The target is a bacterial antibiotic biosynthesis monooxygenase: MERREFLAALGTAAAVSSTSQVFAQTGGGSHQKVNVALFVRLEAKPGKEADVAEFLKGGLPLAEAEPATIAWFGVRLGPSTFAIFDAFPDEAGRQAHLAGKVAAVLMAKAGDLLAEPPSIQKADVLASKLPG

The starting nanobody, numbered sequentially along its chain, is: QVQLVESGGGMVQPGGSLRLSCAASGFTFSDYLMSWVRRAPGKGPEWVSTISGSGEYTSYADSVKGRFTISRDNAKNTLYLQMNSLKPEDTALYYCARFDVGDGGIATYHWGQGTQVTVSS

The predicted pose of the binder on its target:
């Protein structure tokens, strides 16, 4: 009577390897290149620090709705100092973002939240590493 | 030196329409994003709409989307806001604003004087 080698069948389930390759290929997107960015500095008014933090958190869904906003970071640098860094494939993507809801809401709230006008710096991306 | 002069406001019944204009001078109009911002009585400023320098990209506050249309004529240095299906809550002083995204790194609005829109029965 022949006996099936169950361990050889598990070794032939190097389909795990094939499955991993398939999942990586089907689950993975192309790396998107970014070539331009914005660096935004925000200085909160005394007593408005939590409101600025909440504004930045609320910005994420708006940024996610922007197809050309490839990377977006709302960050806190100190007790009253915050920043946004975001990156785009090209100038068209950066202009779409600047005409978008994130920038518009920031500018409308700036007088109530910030001790000074936002600093918005256009930048060229010299190097980047992005997931996926 | 930068001047923004709004016009076209007035009184209108609910459901009516108005077209606002903003004449710009003292700067290269096509280089700047432009916005409409409104201030209702006793309230802070509320952003309405933004348009890119070329006019290619536009955005709207949810409260006006589908009813208001921003546009610009760069040959005439003029910004527009077409307002349709007006509601009492649209009653406000409407400002034309230049959105500076800066060579100097400072983001500001430069404001016009505003034009009053009143929507009431």

All structures and changes in binding described here are computed predictions, not laboratory measurements.

What does Y109V do to the binder, whose CDR3 residue Tyr109 rests against target Met107? The variant is predicted to bind more weakly, so the starting design remains the reference, the best design so far. No reliable pose emerges, but valine may be too short to cover the methionine as the ring does.

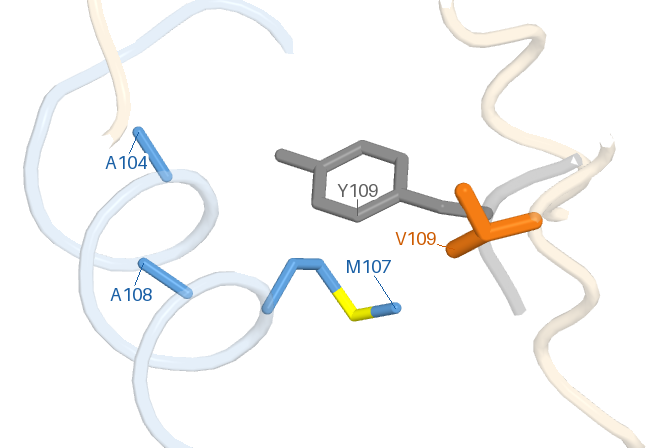
Y109V near target Ala104, Met107 and Ala108, with the old side chain gray, the new one orange and target residues blue. Here and below, any dashes link polar atoms that lie close in one sampled model; a bond that most other predictions lack is treated as absent in the text.

How does L33I fare in CDR1, where Leu33 touches target Leu98 and Ala99? It is predicted to bind more tightly and becomes the reference. Ile33 touches only Leu98, and binder Val101 eases away from target Ile120, so the contacts do not explain the gain.

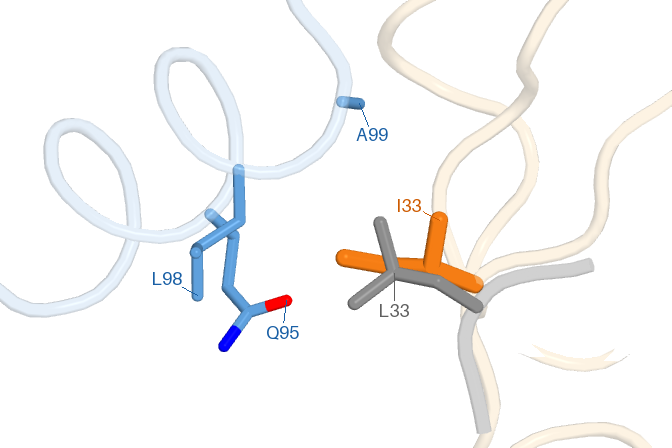
L33I beside target Gln95, Leu98 and Ala99.

Binder Phe99, in CDR3, lies against target Met107 and Ile120. What follows from F99K? Predicted binding is far weaker, and the complex cannot be placed with confidence. A likely reason is the cost of burying a charge between two nonpolar side chains.

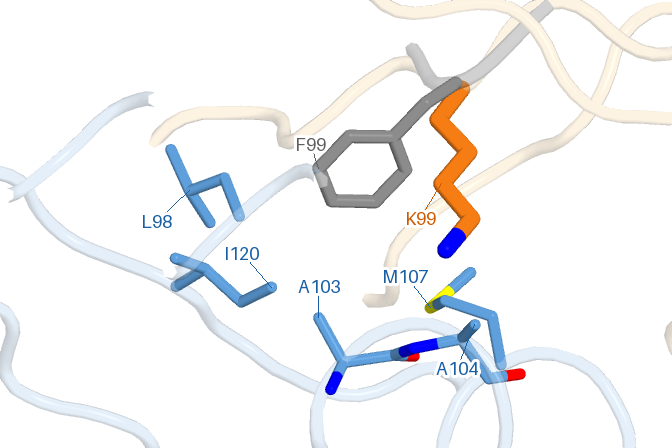
F99K overlaid on the earlier pose, with target Leu98, Met107 and Ile120.

What about I51W+S52W+F99M, which alters the same phenylalanine and two CDR2 residues that only graze target Ala99? This variant is predicted to bind far more weakly and has no dependable pose. Two tryptophans may crowd the loop, or methionine may be a poor stand-in for the ring; the round cannot separate these effects.

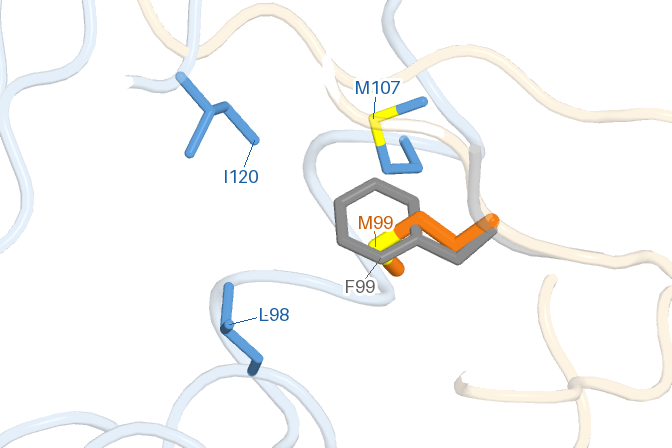
F99M overlaid on the earlier pose, with target Leu98, Met107 and Ile120.

Binder Ser59 hydrogen-bonds to the backbone of target Ala99 and sits against Gly100. How does S59L+F99T+Y109L turn out, replacing it along with both rings on target Met107? Much weaker binding is predicted, with no trustworthy pose. Leucine cannot make the serine's hydrogen bond and the aromatic cover is gone, though no single substitution can be blamed.

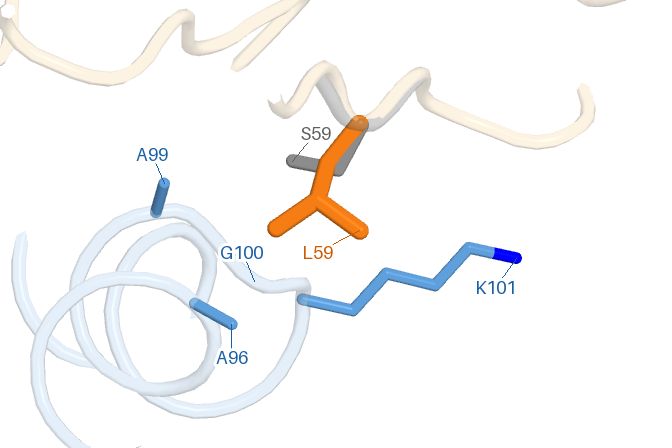
S59L overlaid on the earlier pose, with target Ala99, Gly100 and Lys101.

Does T108L matter, given that binder Thr108 touches target Pro117 in the reference? The variant is predicted to bind more weakly. Leu108 still meets the proline, while binder Phe99 gains contact with target Leu98 and binder Val101 with target Ile120. These contacts leave the decline unexplained.

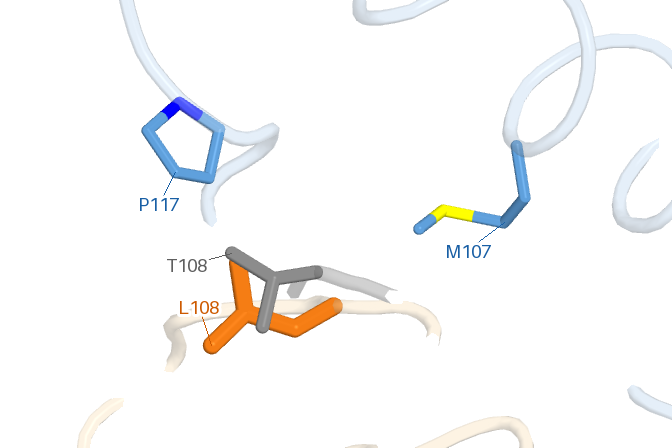
T108L beside target Met107 and Pro117.

In CDR3, Val101 now barely reaches target Ile120, Gly105 shares a backbone hydrogen bond with that residue, and Ile106 touches target Pro117. What comes of V101I+G105L+I106L? The trio is predicted to bind more tightly and is carried forward.

In a shifted pose, Ile101 meets target Leu98, Ile120 and Lys122, and Leu106 spans target Glu116 and Pro117. Leu105 only skims the surface, the backbone bond to Ile120 passes to binder Gly104, and binder Ala107 and Thr108 lose their packing against target Pro118 and Pro117, respectively. Broader nonpolar coverage may help, but the credit belongs to the set.

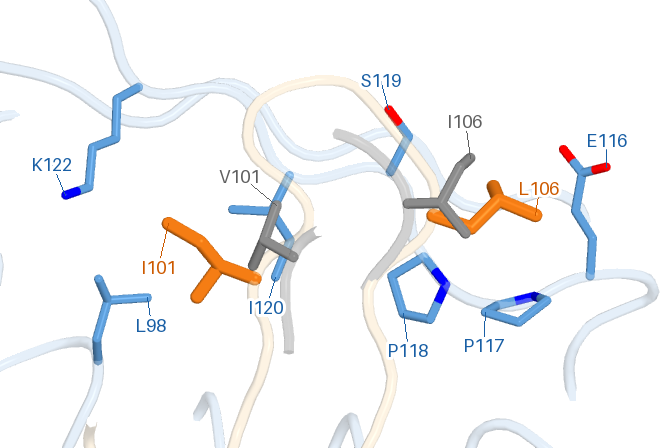
I106L and V101I with target Leu98, Glu116, Pro117, Ile120 and Lys122.

What is the effect of Y57L in CDR2, where Tyr57 lies across target Ala92 and Ala96? Binding is predicted to weaken. Leu57 keeps only Ala96, and the pose moves. Binder Val37 and Trp47 pick up target Ala108 and Val105, but binder Ser59 leaves target Gly100 and binder Gly104 loses a hydrogen bond to target Ser119. The rearrangement may cost more than it returns.

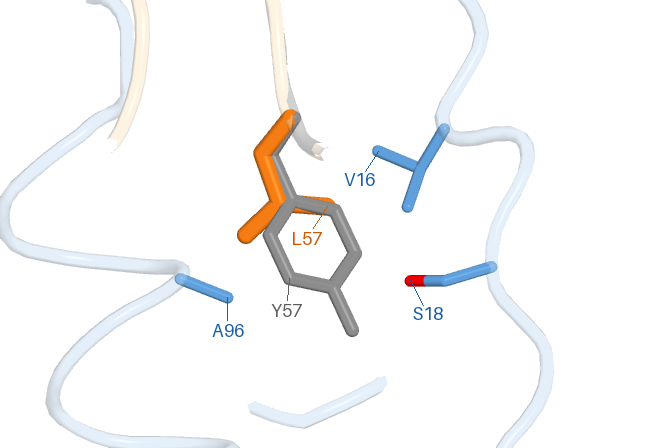
Y57L with target Val16, Ser18 and Ala96, the earlier binder overlaid on the new pose.

How does S59Y fare alone, replacing the binder serine that bonds to target Ala99 and touches Gly100? It is predicted to bind far more weakly. Tyr59 touches both residues, but the hydrogen bond is gone. This suggests that the site needs a short side chain whose hydroxyl lands right beside the target backbone.

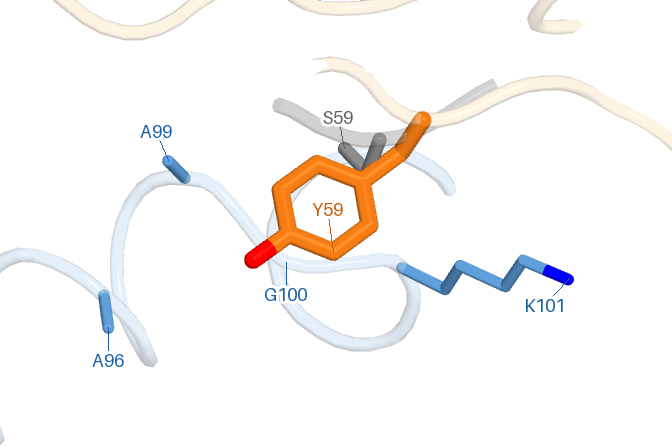
S59Y beside target Ala96, Ala99, Gly100 and Lys101.

Binder Tyr57 covers target Ala92 and Ala96, binder Asp103 brushes target Ile120 and Lys122, and binder Leu106 rests on target Glu116 and Pro117. Where does Y57S+D103E+L106F lead? Tighter binding is predicted, making this the reference.

Ser57 touches only Ala96, Glu103 stays peripheral, and Phe106 keeps the leucine's partners. Aromatic rings often sit well on proline, which could account for the gain, although no substitution is isolated. Position 57 evidently can do without a large side chain here.

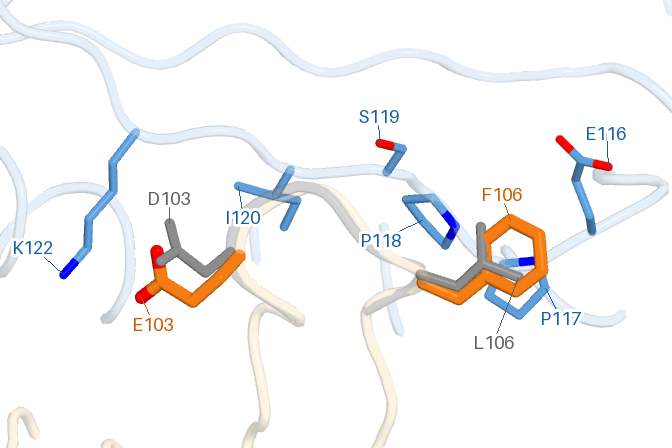
L106F and D103E with target Glu116, Pro117, Ile120 and Lys122.

With binder Ser57 against target Ala96, what does S57G do? The variant is predicted to bind far more weakly and yields no reliable pose. Glycine removes the remaining side chain and may make CDR2 too flexible to hold its shape.

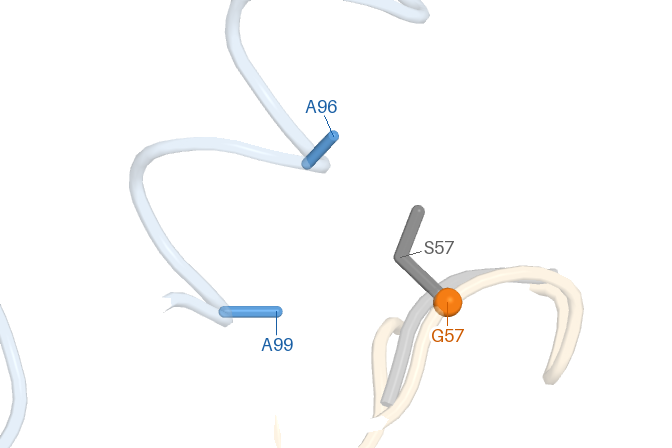
S57G overlaid on the earlier pose, with target Ala96 and Ala99.

Binder Ala107 nestles against target Met107 and Ile120 and forms a backbone hydrogen bond with Pro118. What happens with S59Y+F106Y+A107M, which also changes the serine at target Ala99 and the ring on target Glu116 and Pro117? Predicted binding falls sharply, and the pose is uncertain. S59Y is damaging alone in an earlier round and may suffice as an explanation, though methionine could also overfill the alanine's space.

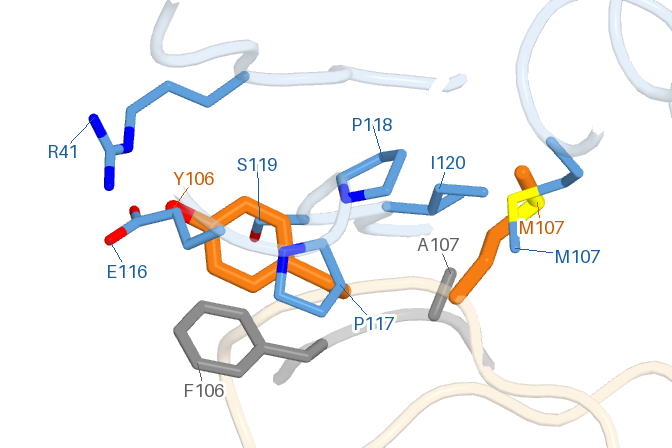
A107M and F106Y overlaid on the earlier pose, with target Met107, Glu116, Pro117, Pro118 and Ile120.

Binder Leu105 makes only glancing contact with target Pro118, Ser119 and Ile120. How does L105F compare? It is predicted to bind more tightly and takes over as the reference. Phe105 lies against target Gln121 and makes a backbone hydrogen bond with Ile120. Binder Phe106 gains target Ser119 and binder Thr108 regains target Pro117, while binder Ile33 and Ile101 shed some contacts. The ring probably helps seat CDR3 along the target strand.

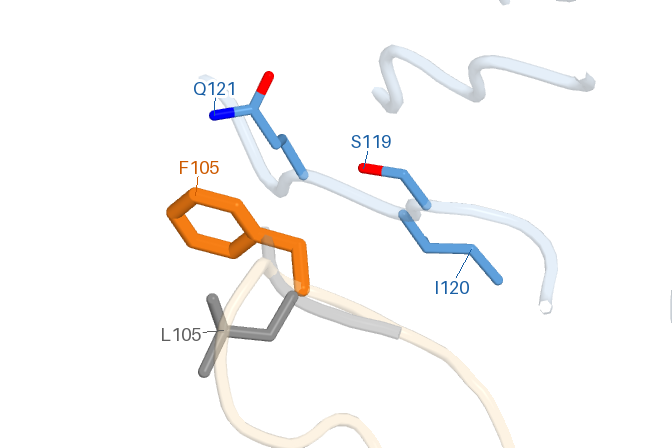
L105F beside target Ser119, Ile120 and Gln121.

What results from S59D+F99Y+F105D, which changes the binder's serine at target Ala99 and its rings on target Met107 and Gln121? The combination is predicted to bind much more weakly, without a credible pose. All three sites become more polar, and burying the new charges or hydroxyl may be costly, but their shares are unknown.

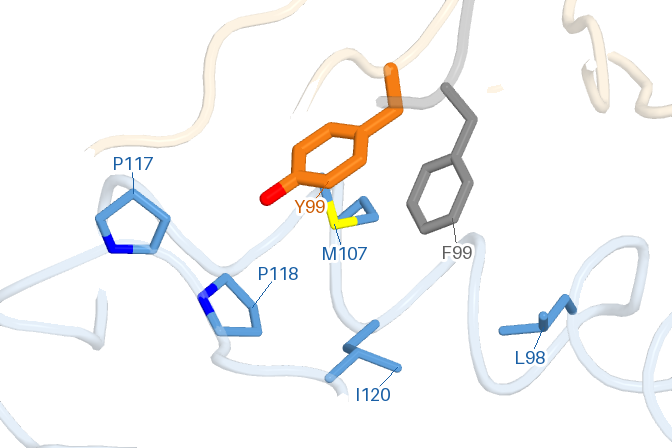
F99Y overlaid on the earlier pose, with target Leu98, Met107 and Ile120.

Thr50 in CDR2 touches target Ala99. What does T50K bring? Far weaker binding is predicted, with no dependable pose. A long, charged lysine probably fits poorly against this closely approached helix.

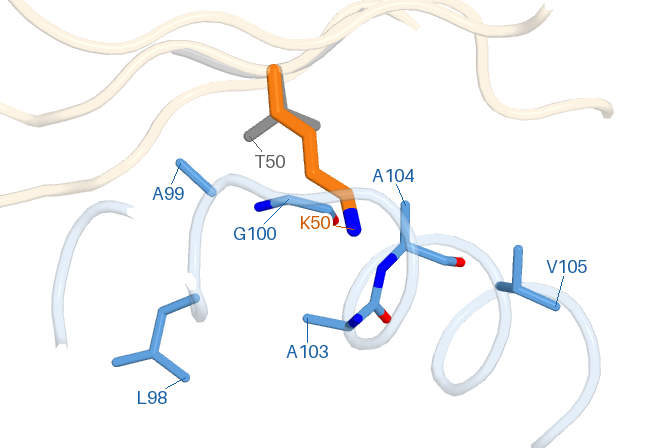
T50K overlaid on the earlier pose, with target Leu98, Ala99, Gly100 and Ala104.

The best design overall is the reference set by L105F. Relative to the start it carries L33I+Y57S+V101I+D103E+G105F+I106F, and it is predicted to bind far more tightly, with a confidently modelled interface.

Its sequence is: QVQLVESGGGMVQPGGSLRLSCAASGFTFSDYIMSWVRRAPGKGPEWVSTISGSGESTSYADSVKGRFTISRDNAKNTLYLQMNSLKPEDTALYYCARFDIGEGFFATYHWGQGTQVTVSS

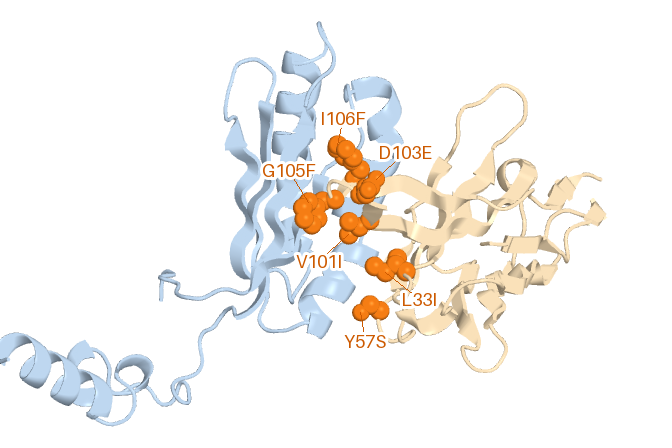
The final complex, with the target pale blue, the binder pale orange and side chains that differ from the start as orange spheres.

The predictions favor a binder that lays a largely nonpolar CDR3 along target residues 116 to 121, held by backbone hydrogen bonds from Gly104, Phe105 and Ala107. Phenylalanine is preferred to leucine at binder position 105, while Ile101 and Phe106 have support only as parts of combinations. Target Met107 appears best served by the binder's aromatic Phe99 and Tyr109, with the small Ala107 alongside.

Around target residues 96 to 104, the predictions favor compact CDR side chains: isoleucine at binder position 33, threonine at 50, and serines at 57 and 59, the latter bonding to the target backbone. Framework Trp47 and Asp62 meet target Lys101 through packing and a salt bridge, respectively, though neither is varied. The binder substitutions to avoid are lysine at 50 or 99, glycine at 57 and tyrosine at 59, and, less severely, leucine at 57 or 108 and valine at 109.